The target is a DUF1902 domain-containing protein from Cyanophyceae.

Target sequence: MATETSSHQLTITFNDGTVQTYVLMATQGDGTQMVSRLKSIMDSTLLTLEVENRLVMLPIANIRSIELTPSLPKLPDTVIRNVQLVT

Starting binder sequence: SIDRRIRVTFEYDGREYTFYVEEIDGDYYLRAENADVRVLSIDHSPNLPAVFIDAEADGFTVELLVFVEPGSKPVSYVFVDGVEVEDTAEEVPN

All structures described here were models, and calculation rather than measurement decided whether each change strengthened binding, weakened it or left it alone.

The first mutant changed the binder's Ser45 to Phe and Leu48 to Phe, and the calculation was indifferent to the pair. The starting design had no reliable placement on the target. In the mutant, Phe45 in strand 4 and Phe48 in the following loop both lay against target Met42. Aromatic rings are reasonable partners for methionine, but these contacts brought no predicted gain, and the starting sequence remained the best design so far.

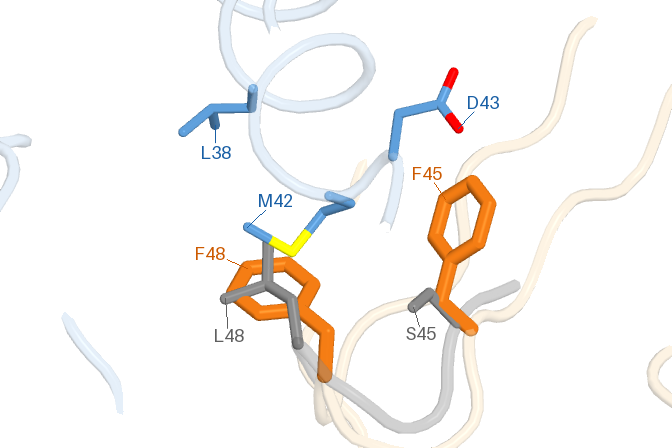
Ser45 to Phe and Leu48 to Phe are shown with target Leu38, Met42 and Asp43, with old side chains in gray, new ones in orange and target residues in blue. Dashes in these pictures mark polar contacts in a single prediction; the description keeps to bonds found in a majority of the models.

Thr18 to Val, in strand 2 of the binder, was neither favored nor disfavored. The mutation replaced a hydroxyl with a methyl group while keeping the branched shape that suits a strand. Neither version docked convincingly, so there were no contacts to compare, and it was set aside.

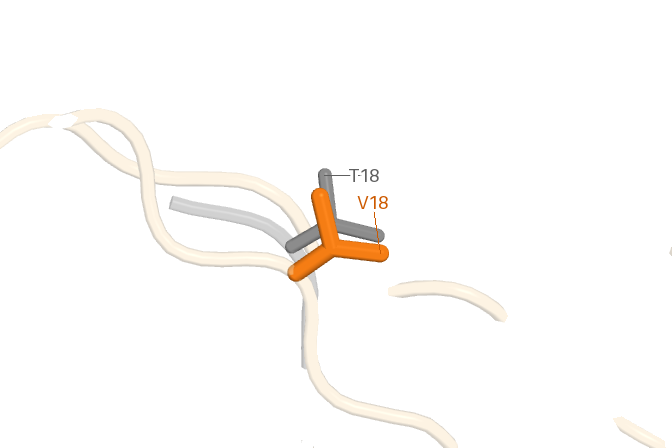
Thr18 to Val is shown, with no target residue near enough to be drawn.

Combining the binder mutations Asp43 to Ala and Leu65 to Val also made no appreciable difference to the calculation. These removed a charge from strand 4 and shortened a hydrophobic side chain in strand 6. The binder's position remained uncertain, so the tie said little about what either residue might do in a formed interface. Neither mutation was kept.

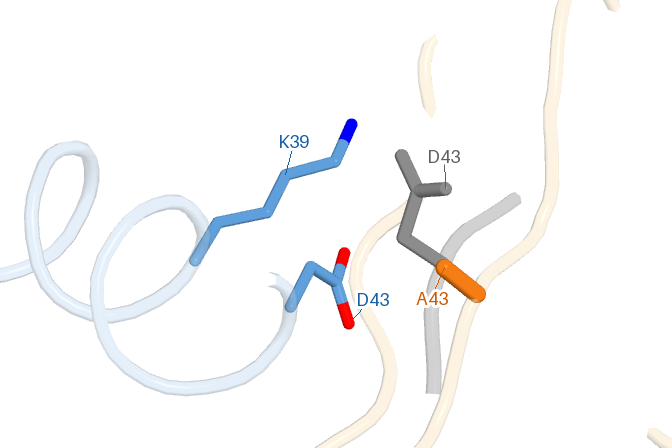
The binder's Asp43 to Ala mutation is shown with target Lys39 and Asp43.

Leu48 to Met together with Glu63 to Tyr was favored by the calculation. The binder now took up a defined position, with Met48 against target Met42 and Tyr63, in strand 6, against the target's helical residues Thr32 and Val35. A tyrosine ring can cover such small side chains without the cost of burying a glutamate's charge, which may have helped, although this mutant alone could not apportion the credit. Both mutations were carried forward in the best design so far.

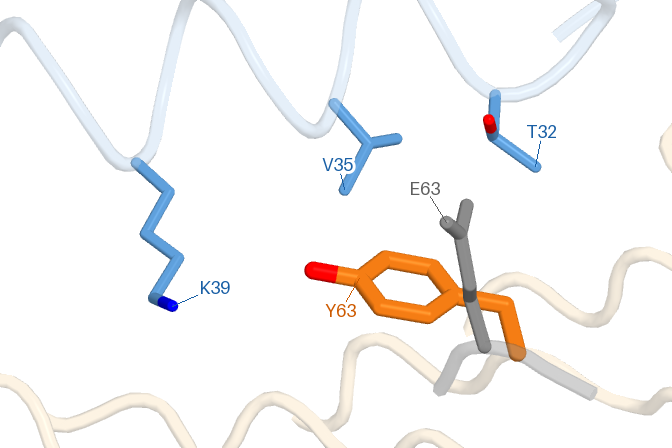
Glu63 to Tyr is shown with target Thr32, Val35 and Lys39.

Leu65 to Ala, paired with Glu84 to Gln, was strongly disfavored, and both were discarded. Binder Leu65 had rested on target Val35, whereas Glu84, in a loop, had only grazed target Met1. The mutant no longer docked reliably. Alanine has much less reach than leucine, so a gap over Val35 was the likelier cause, but the loss of the charge at position 84 was not tested separately.

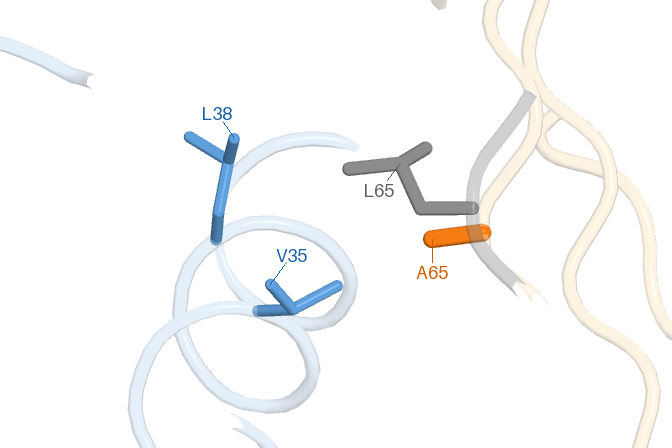
Leu65 to Ala is shown with target Val35 and Leu38.

The calculation disfavored the combination of Tyr63 to Asn and Phe79 to Met. Asn63 made no lasting contact where tyrosine had covered target Thr32 and Val35. In strand 7, Phe79 had spanned target Gly31, Thr32 and Val35, but Met79 reached only Thr32. The binder shifted, losing the packing of its Asp43 on target Lys39 and the backbone hydrogen bond from its Gly82 to target Gly31. The broad rings probably helped to seat the binder, though their separate contributions were unresolved. Both were retained.

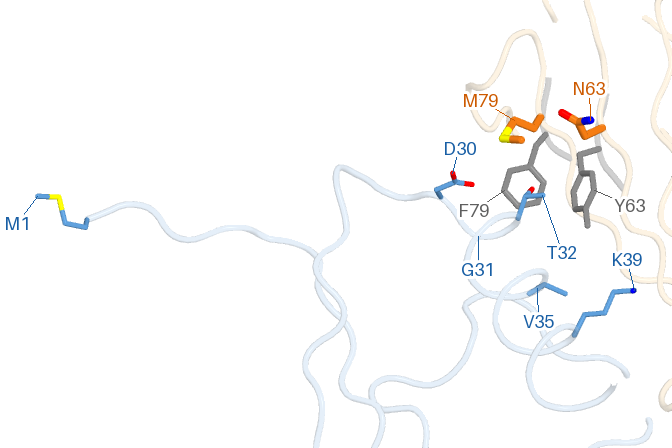
Phe79 to Met and Tyr63 to Asn are shown with target Met1, Asp30, Gly31, Thr32, Val35 and Lys39.

Changing Gly82 to Lys, in a binder loop, produced a mutant that the calculation favored. The backbone hydrogen bond to target Gly31 survived, and the new side chain lay against target Asp30 and Thr32. Lysine thus added contact surface where glycine offered none. Its positive charge may also have suited the acidic Asp30, although no salt bridge was seen. Lys82 joined the best design so far.

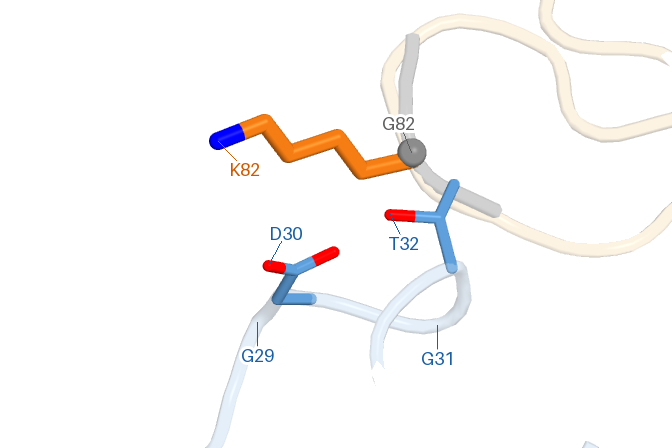
Gly82 to Lys is shown with target Gly29, Asp30, Gly31 and Thr32.

With Thr61 to Arg, predicted binding stayed about the same. Neither side chain at this strand 6 position made a persistent contact with the target. Binder Lys82 lost its contact with target Thr32 at no evident cost, suggesting that this particular contact mattered little. Thr61 stayed.

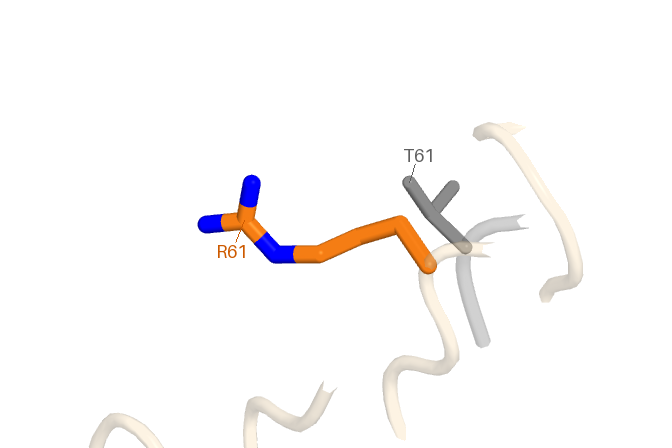
Thr61 to Arg is shown, with no target residue within drawing range.

Ala50 to Leu, in strand 5, was disfavored by the calculation and was dropped. Alanine had only brushed target Met42, and leucine packed against it. Elsewhere, however, binder Ser45 lost its hydrogen bond to target Asp43, and Lys82 came away from target Thr32. The larger side chain may have pushed the partners out of their best fit, gaining a hydrophobic contact at the expense of a polar one.

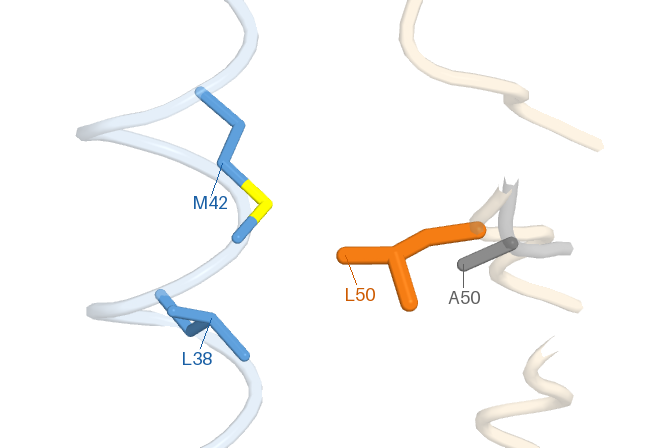
Ala50 to Leu is shown with target Leu38 and Met42.

The mutant carrying Val75 to Phe was disfavored, so valine was kept. Both side chains, on strand 7, contacted Lys74, Leu75 and Pro76 in a target loop, and the ring found no new partner. Meanwhile the binder's Asp43 came close to the target's Asp43, bringing like charges together, and Lys82 again left target Thr32. The added bulk plausibly nudged the binder into a less comfortable position.

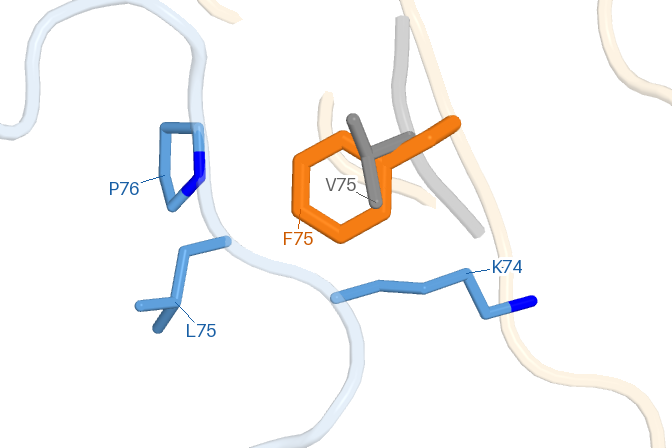
The binder's Val75 to Phe mutation is shown with target Lys74, Leu75 and Pro76.

Phe79 to Trp was disfavored by the calculation. Tryptophan preserved the packing on target Gly31, Thr32 and Val35 and added a hydrogen bond to the Gly31 backbone. Yet the bond between binder Ser45 and target Asp43 disappeared, as it had with Leu50. The larger ring may have altered how the binder sat, so that a local gain was outweighed elsewhere. Phe79 remained.

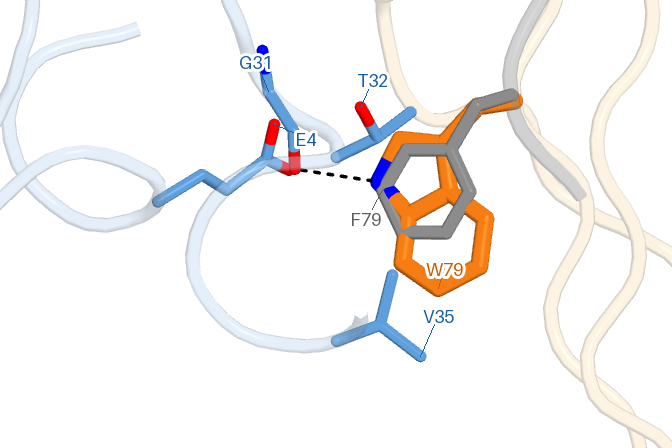
Phe79 to Trp is shown with target Glu4, Gly31, Thr32 and Val35.

Reversing an earlier change, Met48 to Leu was neutral in the calculation. Either hydrophobic side chain could lie against target Met42. This suggested that Tyr63 had supplied most of the benefit when it was introduced alongside Met48. With nothing gained by the reversal, the best design so far kept its methionine.

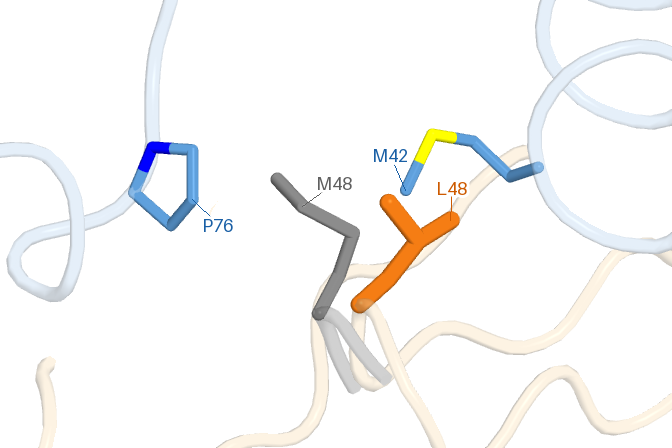
Met48 to Leu is shown with target Met42 and Pro76.

The calculation disfavored Phe67 to Ile, in strand 6, and the mutation was not adopted. Isoleucine still touched target Pro76, and binder Glu69 gained a hydrogen bond to target Thr78, but binder Val75 lost contact with target Leu75. Flat aromatic rings stack well on proline, and the branched isoleucine probably supported this target loop less well.

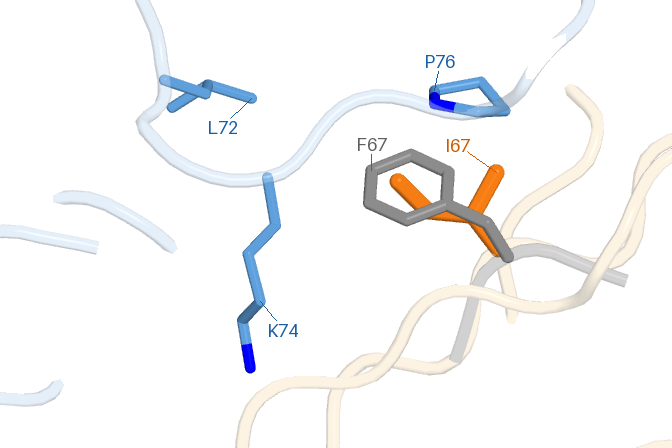
Phe67 to Ile is shown with target Leu72, Lys74 and Pro76.

Tyr77 to Leu combined with Phe79 to Arg was heavily disfavored. Binder Tyr77 had packed against target Pro73 and Lys74 and formed a hydrogen bond with the Lys74 backbone, while Phe79 had covered target Gly31, Thr32 and Val35. With both strand 7 rings gone, the model gave no dependable complex. Leucine has no hydrogen-bonding group on its side chain, and arginine would bring a charge to a largely nonpolar patch. Either could have been responsible, and neither was kept.

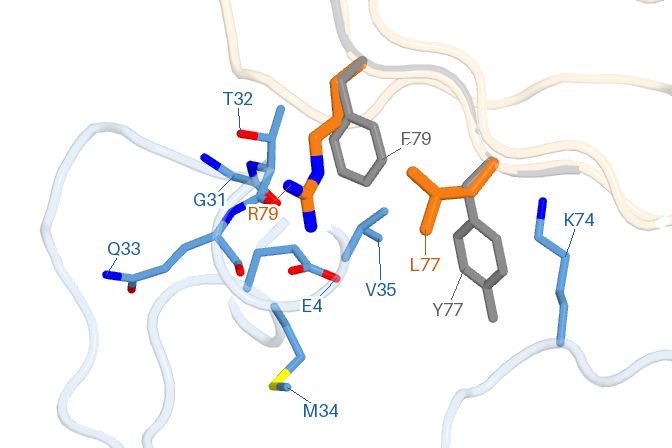
Phe79 to Arg and Tyr77 to Leu are shown on the earlier design's pose, with target Glu4, Gly31, Thr32, Gln33, Met34, Val35 and Lys74.

Phe79 to Tyr left the calculated outcome essentially unchanged. The ring covered the same target residues, Gly31, Thr32 and Val35, and binder Tyr77 picked up a contact with target Met34. Taken with the tryptophan result, this pointed to a site suited to a single six-membered ring, with or without a hydroxyl. Phenylalanine was left in place.

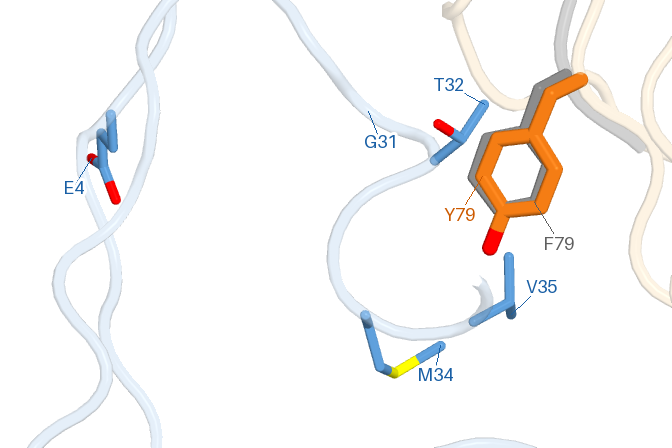
Phe79 to Tyr is shown with target Glu4, Gly31, Thr32, Met34 and Val35.

His44 to Tyr, in strand 4, was favored by the calculation and entered the best design so far. Neither residue made a steady contact with the target, but binder Met48 now reached target Leu38 as well as Met42. Tyrosine may have acted indirectly by adjusting the strand and the loop after it, although the contacts did not establish a mechanism.

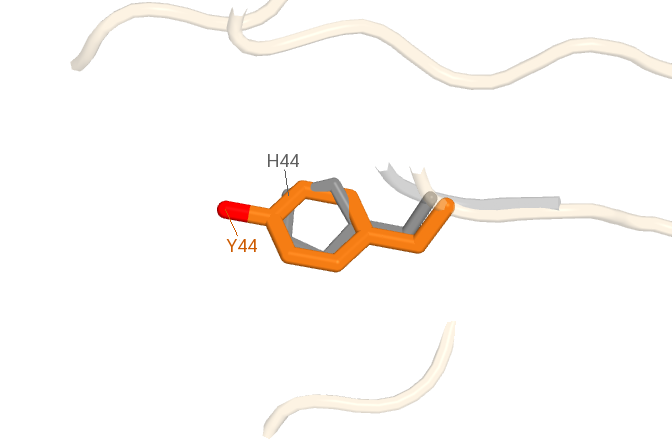
His44 to Tyr is shown, with no target residue close enough to appear.

Tyr77 to Glu was strongly disfavored by the calculation. Glutamate still touched target Lys74 but lost both the packing on Pro73 and the hydrogen bond to the Lys74 backbone. A new contact between binder Phe52 and target Val35 did not compensate. Although an acid beside a lysine might seem attractive, this site apparently depended on the tyrosine's shape and hydrogen bonding, consistent with the earlier mutant containing Leu77. Tyr77 was retained.

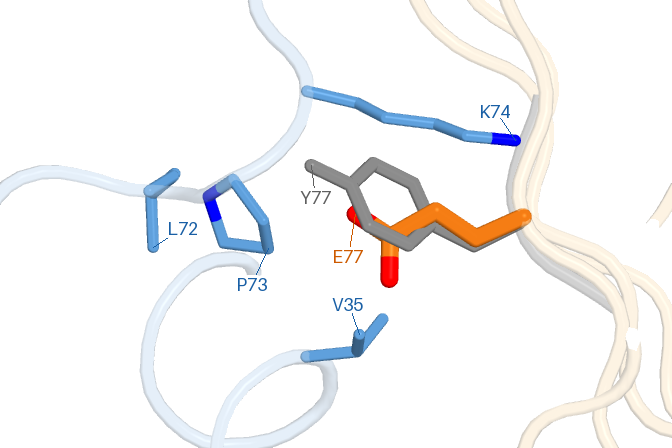
Tyr77 to Glu is shown with target Val35, Leu72, Pro73 and Lys74.

The best design overall carried His44 to Tyr, Leu48 to Met, Glu63 to Tyr and Gly82 to Lys. The calculation favored it by a wide margin over the starting design and modelled its interface with confidence.

Final binder sequence: SIDRRIRVTFEYDGREYTFYVEEIDGDYYLRAENADVRVLSIDYSPNMPAVFIDAEADGFTVYLLVFVEPGSKPVSYVFVDKVEVEDTAEEVPN

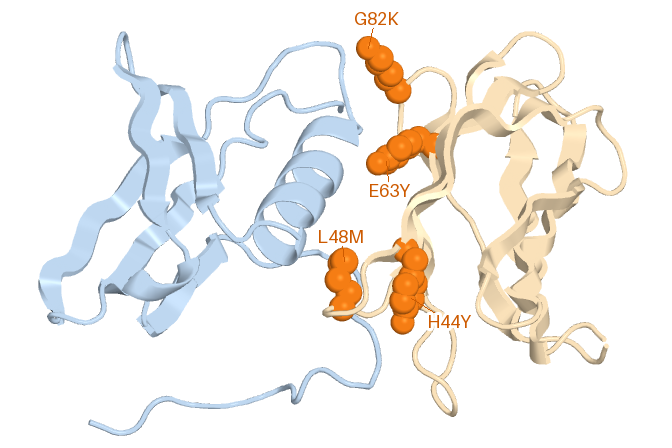
The whole final complex is shown with the target in pale blue, the binder in pale orange and the side chains that differ from the start as orange spheres.

The predictions favored a binder that covered both the target's helical surface and its loop around Lys74. Over target Gly31, Thr32 and Val35, the preferred binder residues were Tyr63, Leu65 and either Phe or Tyr at position 79, with Lys82 alongside target Asp30. Target Met42 accepted Met or Leu at binder position 48, with a small Ala50 nearby, and Tyr44 helped without direct contact. The loop from target Pro73 to Pro76 was best served by binder Tyr77, an aromatic Phe67 and a compact Val75. Polar contacts completed the model, including a hydrogen bond from binder Ser45 to target Asp43 and salt bridges from binder Asp43 and Asp87 to target Lys39 and Lys74, respectively.

The calculations argued against extra bulk at binder positions 50, 75 and 79, and against replacing the rings at 67 and 77. Paired mutations that removed the rings at 63 and 79, or cut Leu65 back to alanine, were also disfavored. A new contact was not enough to raise predicted binding, particularly when it came with the loss of an existing hydrogen bond.